Biochemist: A glutamate on a helix of our target, a phage baseplate protein, meets both an arginine and a phenylalanine from an 82-residue minibinder.

The target sequence is MIAINQDTGLTVTGIDALTCRIKRVLTTQVTSRIKRRTFGNRAVDRLGKNQSPAEAMIIQNLSIEALTNEQNGLTGLTVSQCQAVATATGFAVAVVGSWQGEQVTTSVPL

The starting binder is MKVFFFMLESKDKSELLNVIAKVSESVSEEDVEKIKKELAKYFPDFPDIEYIFETSRSEKKLNQLIKVMKEMGNTEEKDVNL

Co-folded model of the target and the binder:
Amino acid sequence: MIAINQDTGLTVTGIDALTCRIKRVLTTQVTSRIKRRTFGNRAVDRLGKNQSPAEAMIIQNLSIEALTNEQNGLTGLTVSQCQAVATATGFAVAVVGSWQGEQVTTSVPL
Amino acid sequence: MKVFFFMLESKDKSELLNVIAKVSESVSEEDVEKIKKELAKYFPDFPDIEYIFETSRSEKKLNQLIKVMKEMGNTEEKDVNL
């Protein structure tokens, strides 16, 4: 798997590439301006609201949908946990899963 | 297969419940209020019902999504016939 690290602009491979793709999927707003473009996470539209347990559950559910959606291209990822955690500035999404027999653990600030 | 996802909240806001409403393919987002009325019958302790999203996938892919949701806990599936 190959990706570009959004912070450095460098090409990365393997688990590091998967982590970069997870970050891009979870932080990209889904847009209706392009009829066939469904890439991203619908939870981005909910940012800026109150940091309630109810909002965290909605963000969690939309993030699980995004991580399991084939159109987001996270091929081979099996998600076992996904939780939205309140932060000082909003939410972070904590993801646990597996890819090619290796455990993947990452936390993605939204 | 088509499902509608709802988040239900108890009256005192101490409990949250995810409900996955399994519906026929003819059901659309215009029917969300009808689905809420049916869900209210099954979950009388959860009067606040919020629609989150709908999705249609192959049965296999949808069951994988549902499995992840149920493993996180506080998740129910309901067949809803309108």

Structural biologist: That is target Glu65, against binder Arg57 and Phe53. All structures and binding effects here are computed, not measured.

Biochemist: What does the first trial, L65V, do?

Structural biologist: Predicted binding is about the same, so the start remains the running best. In the binder's second helix, Leu65 rests against target Ile64, while the shorter valine touches target Thr68 instead, apparently an even exchange.

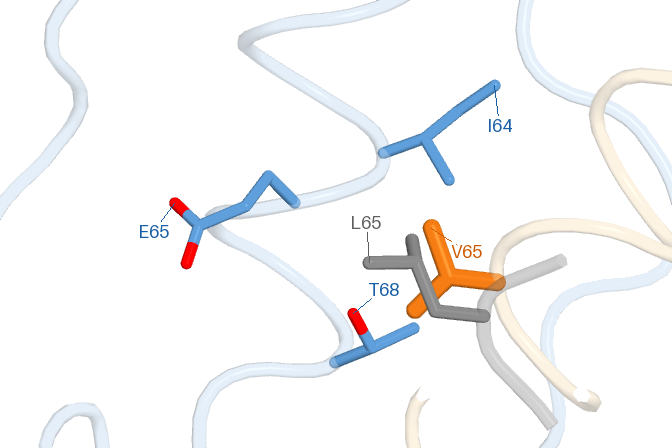
L65V beside target Ile64, Glu65 and Thr68, with the old side chain gray, the new one orange and target residues blue. Dashes in these pictures mark polar contacts in a single prediction; only those that persist from model to model count as bonds in the text.

Biochemist: What about F53V with E71S?

Structural biologist: Expected affinity hardly changes, and neither is kept. In the binder's third strand, valine retains Phe53's contact with target Leu62 but not Glu65, suggesting a smaller hydrophobic group suffices. Binder position 71 only grazes target Ser80 either way.

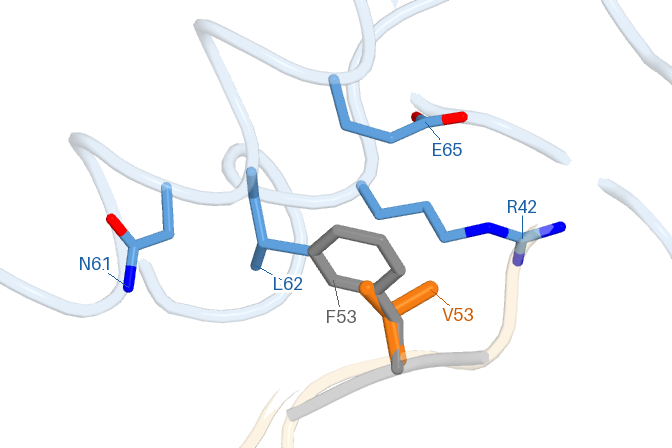
F53V near target Leu62 and Glu65.

Biochemist: And L16K with F53D?

Structural biologist: That variant is predicted to bind far worse and cannot be placed reliably. Binder Leu16, in the second strand, normally covers target Pro53, Ala54 and Met57. Both mutations put charges into largely nonpolar contacts, so either could be responsible.

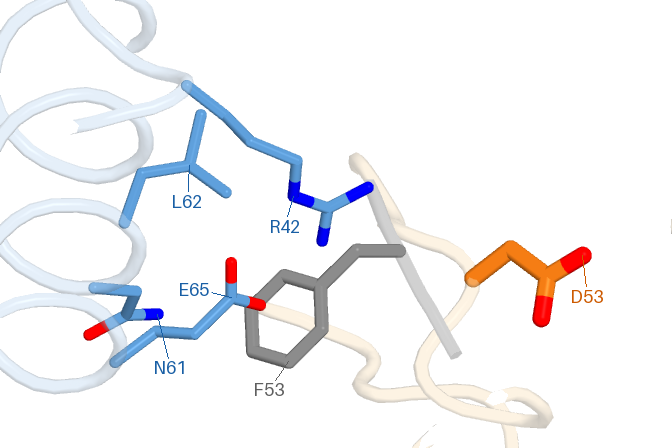
F53D with target Arg42, Asn61, Leu62 and Glu65.

Biochemist: How do R57K and M69L fare?

Structural biologist: Predicted binding is much weaker, with no dependable pose. Binder Arg57, in the third strand, ordinarily forms a salt bridge with target Glu65 and hydrogen bonds to that residue's backbone and to target Thr68. Binder Met69 lies against target Asn61 and Ile64. Lysine may not reproduce arginine's network, but the branched leucine could also contribute.

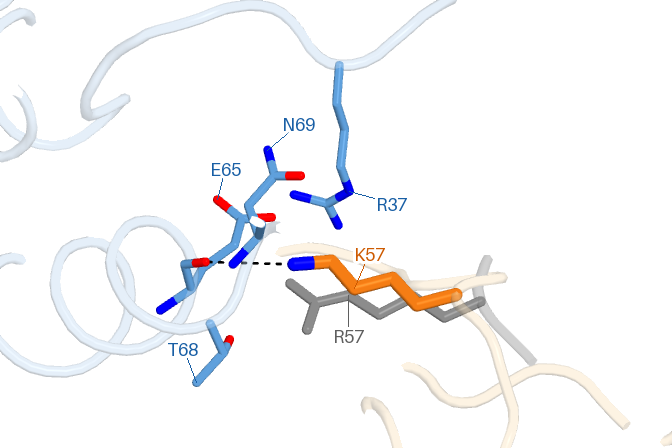
R57K near target Glu65, Thr68 and Asn69.

Biochemist: What happens with E9L and R57T?

Structural biologist: They are expected to reduce affinity sharply, and the binder's placement becomes uncertain. Threonine lacks arginine's reach and charge. Binder Glu9, in the first strand, has no lasting target contact, but that does not rule out its involvement.

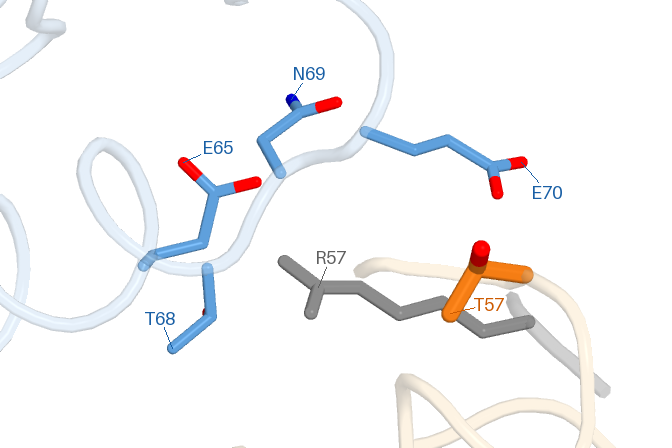
R57T beside target Glu65, Thr68, Asn69 and Glu70.

Biochemist: And N18D alone?

Structural biologist: Predicted binding is far weaker, and no convincing arrangement emerges. Binder Asn18, in the second strand, touches target Met57 and hydrogen bonds to target Asn61. Aspartate is similar in size, so the cost may come from partly burying a charge.

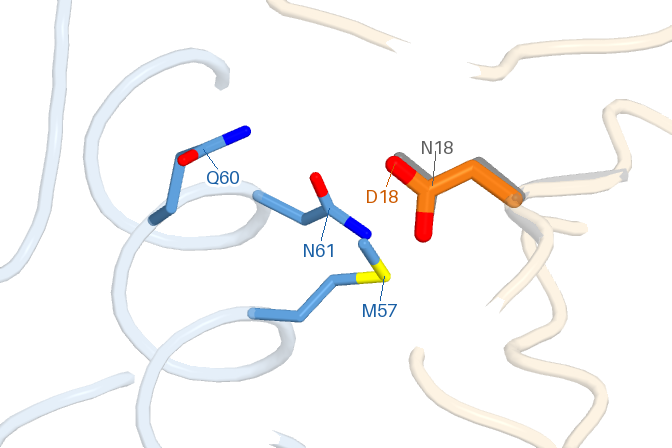
N18D laid onto the earlier design's pose, with target Met57, Gln60 and Asn61.

Biochemist: What does E71N do?

Structural biologist: It is expected to enhance affinity and becomes the running best. In the binder's second helix, Glu71 merely brushes target Ser80, whereas Asn71 hydrogen bonds to its backbone. A neutral amide, able to donate as well as accept, may suit this target strand better.

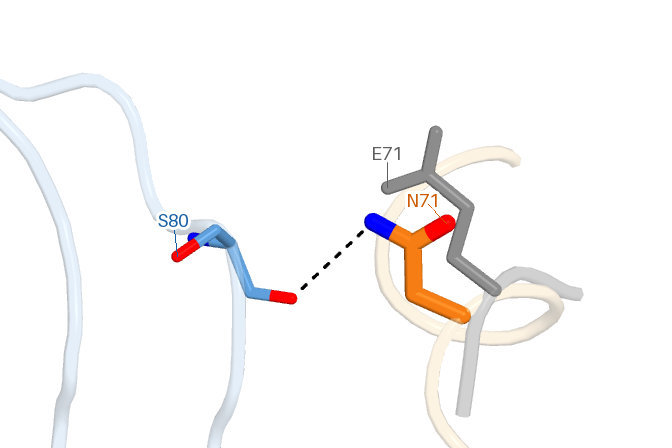
E71N beside target Ser80.

Biochemist: With Asn71 in place, what about E9S?

Structural biologist: The design is predicted to bind far worse, without a trustworthy pose. Contacts do not explain this, since binder Glu9 makes no steady ones with the target. It also means the earlier E9L and R57T result cannot be pinned on R57T alone.

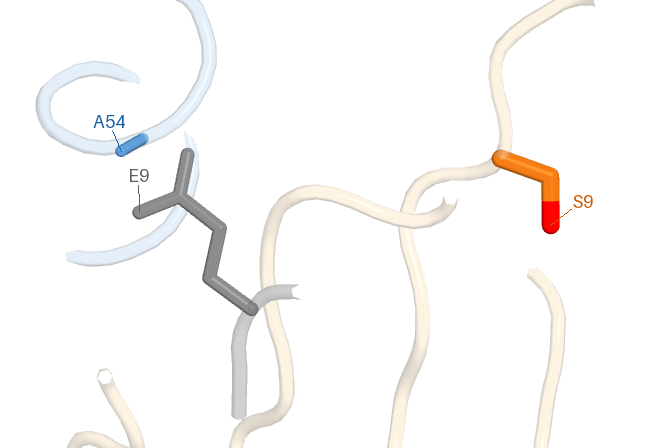
E9S laid onto the earlier design's pose, with target Ala54.

Biochemist: And L16V?

Structural biologist: Predicted binding is essentially unchanged, so leucine stays. Valine covers the same target Pro53, Ala54 and Met57. Binder Asn71 loses its hydrogen bond here, so that bond may not fully explain the gain from E71N.

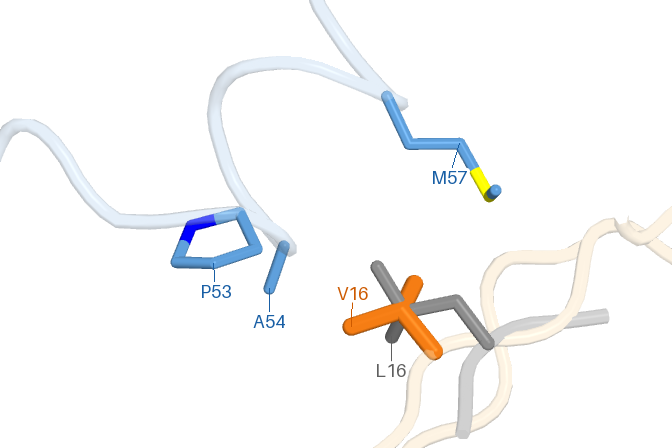
L16V with target Pro53, Ala54 and Met57.

Biochemist: What comes of A40K with L65M?

Structural biologist: Predicted binding is stronger, and both join the running best. Binder Met65 reaches target Glu65 and Thr68 in place of Ile64, although binder Asn18 loses its contacts. Position 40, in the binder's first helix, makes no steady target contact before or after. The flexible methionine may fit better, but the trial does not separate the mutations.

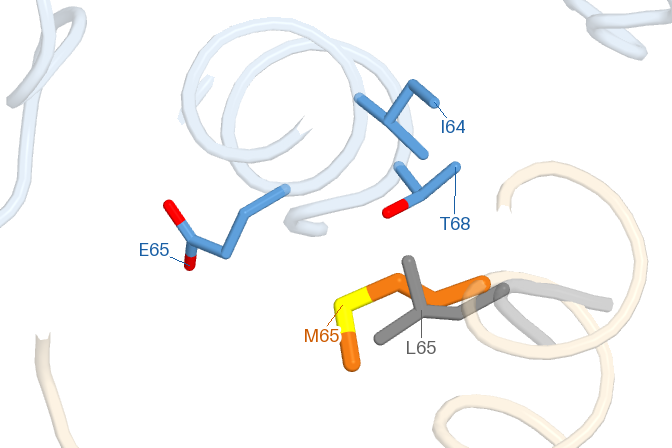
L65M near target Ile64, Glu65 and Thr68.

Biochemist: How about R57N with M72S?

Structural biologist: The pair is expected to reduce affinity and is dropped. Binder Asn57 keeps none of arginine's contacts. In the binder's second helix, Ser72 trades methionine's packing against target Gln60, Gln81, Cys82 and Gln83 for hydrogen bonds with Gln60 and Cys82, which apparently cannot offset the combined losses.

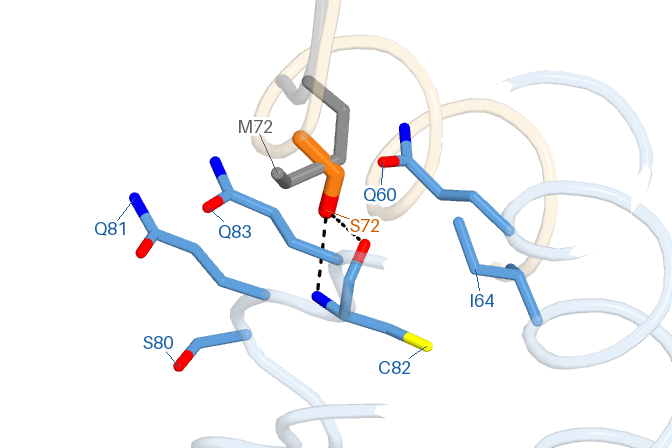
M72S among target Gln60, Gln81, Cys82 and Gln83.

Biochemist: And E50Y with R57Q?

Structural biologist: This variant is predicted to bind worse. The binder's third strand loses the salt bridge from Glu50 to target Arg46, and its Gln57 retains only the contact with target Asn69. Losing either charge pair could account for the decline.

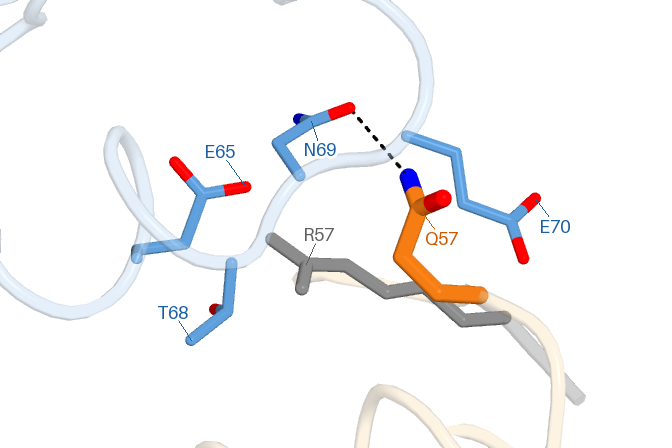
R57Q beside target Glu65, Thr68 and Asn69.

Biochemist: What do M69K and M72K do?

Structural biologist: Predicted binding is much weaker, and the binder shifts. Its Lys69 loses methionine's hold on target Asn61 and Ile64, while its Lys72 only skims target Gln60. Lysine is long and flexible too, but its charged tip probably prefers water to these surfaces.

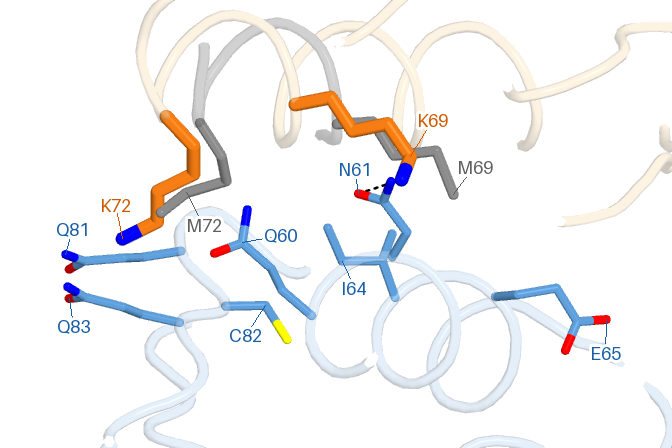
M69K and M72K near target Gln60, Asn61, Ile64 and Cys82.

Biochemist: And M72Y by itself?

Structural biologist: It is expected to reduce affinity. Tyrosine keeps methionine's partners and adds a hydrogen bond to the backbone of target Cys82, but binder Met65 loses touch with target Thr68. The rigid ring may disturb how the helix sits.

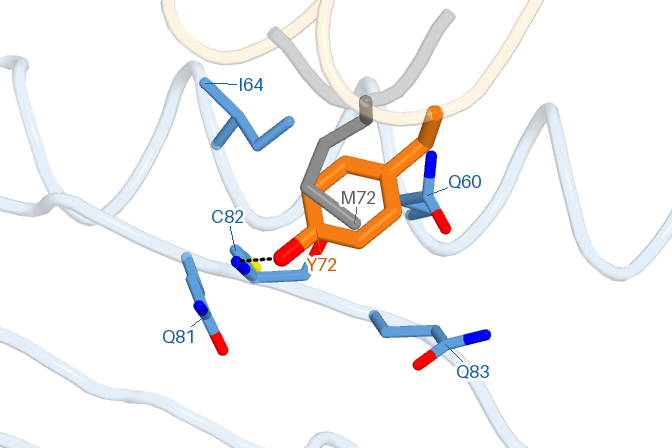
M72Y with target Gln60, Gln81, Cys82 and Gln83.

Biochemist: What about F5V with L16F?

Structural biologist: That design is predicted to bind better and becomes the running best. Binder Phe16 covers target Pro53 and Ala54 but gives up Met57. Meanwhile binder Met7 regains target Ala54, and binder Asn18 recovers target Met57 and Asn61. Position 5, in the binder's first strand, has no stable target contact either way. The strands may settle more snugly, through either mutation or both.

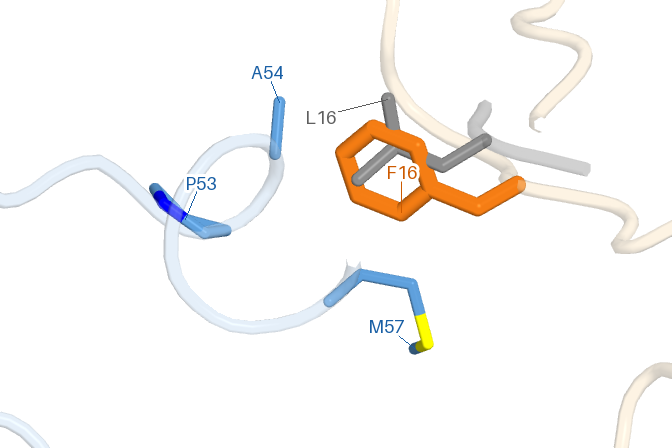
L16F beside target Pro53, Ala54 and Met57.

Biochemist: From there, how do F16V and M72I fare?

Structural biologist: Predicted binding is far weaker. Binder Val16 still covers its patch, and binder Ile72 exchanges target Gln81 for Gln60. Losing the ring or adding a branched side chain to the helix may matter, but these modest contact changes do not explain so large a drop.

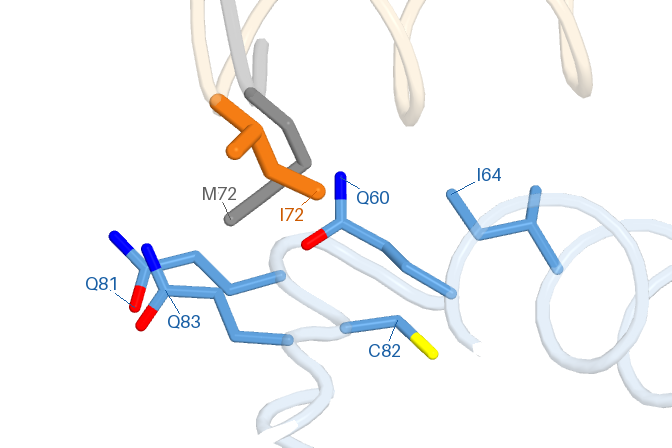
M72I near target Gln60, Gln81, Cys82 and Gln83.

Biochemist: What does F53G do?

Structural biologist: It is expected to reduce affinity greatly. Glycine gives up the ring's packing against target Asn61, Leu62 and Glu65, and binder Arg57 loses its salt bridge. Given the earlier tolerance of valine, this position probably needs some hydrophobic bulk, and glycine may also loosen the strand.

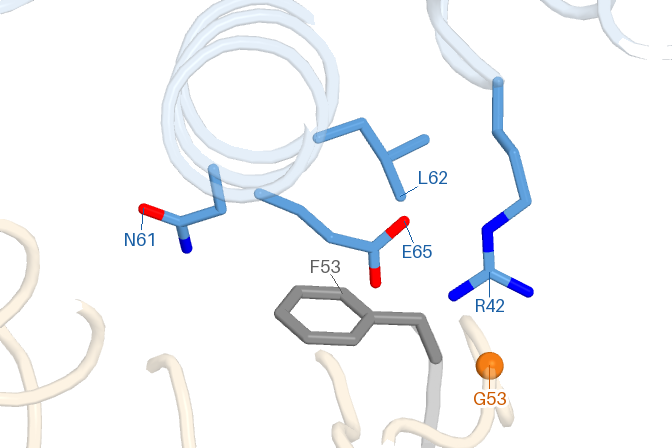
F53G with target Arg42, Asn61, Leu62 and Glu65.

Biochemist: And I52F with M69F?

Structural biologist: The variant is predicted to bind much worse. Binder Phe52 keeps isoleucine's contacts with target Ile58, Asn61 and Leu62, and binder Phe69 touches target Asn61 as well as Ile64. However, binder Phe53 loses target Asn61 and Leu62, suggesting that one or both new rings crowd the target helix.

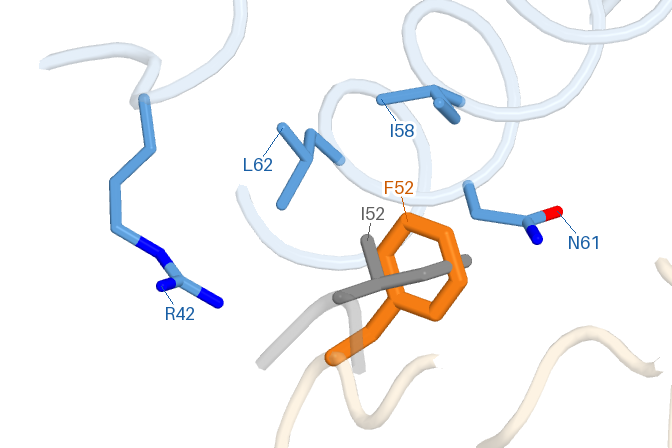
I52F beside target Arg42, Ile58, Asn61 and Leu62.

Biochemist: What about F53D with R57N?

Structural biologist: Predicted binding is far weaker. Binder Asp53 forms a salt bridge with target Arg42, but the ring's packing is gone and binder Asn57 holds no steady contact. The new charge pair seems a poor substitute for both sets of interactions.

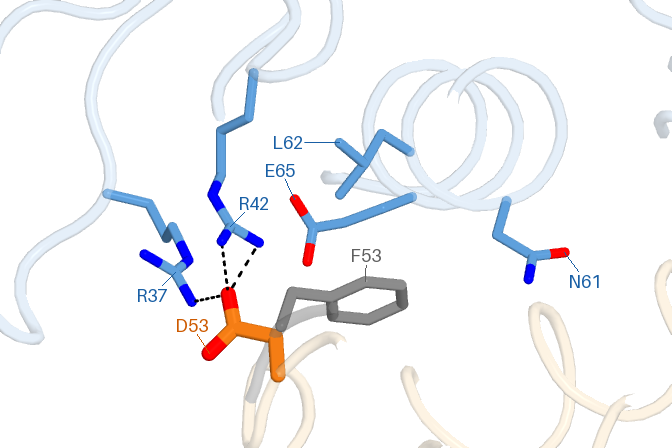
F53D near target Arg37, Arg42, Leu62 and Glu65.

Biochemist: Which design is best overall?

Structural biologist: The one carrying F5V, L16F, A40K, L65M and E71N. It is predicted to bind far better than the start, with a confidently modelled interface.

Its sequence is MKVFVFMLESKDKSEFLNVIAKVSESVSEEDVEKIKKELKKYFPDFPDIEYIFETSRSEKKLNQMIKVMKNMGNTEEKDVNL

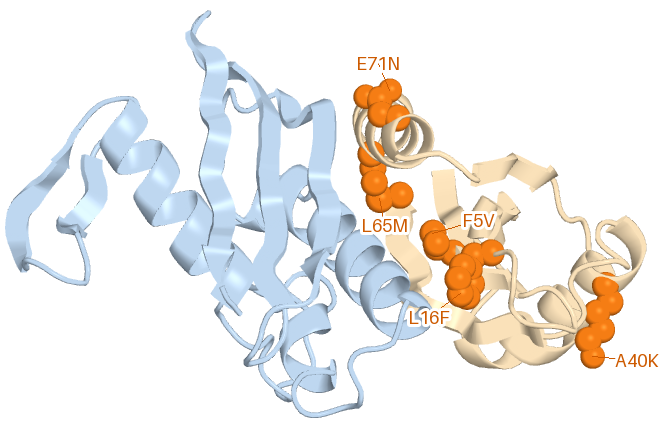
The final complex, with the target pale blue, the binder pale orange and side chains that differ from the start as orange spheres.

Biochemist: So what does this target want from a binder?

Structural biologist: The predictions favor hydrophobic cover along the target helix from Pro53 to Thr68. The binder's strands supply Met7, Phe16, Ile52 and Phe53, and its second helix adds Met65, Val68 and Met69, with its flexible Met72 reaching the target strand around Cys82. They also favor particular polar partners on the binder: Arg57 for target Glu65 and Thr68, Glu50 for target Arg46, and neutral Asn18 and Asn71 for target Asn61 and Ser80. Several of these preferences rest on paired mutations or on contacts alone.

On the binder, the predictions argue against aspartate at 18, glycine at 53 and tyrosine at 72. Less directly, they discourage replacing Arg57, putting charges at 16, 53, 69 or 72, and adding rings at 52 and 69 together. They also favor keeping binder Glu9, even though it has no steady partner on the target.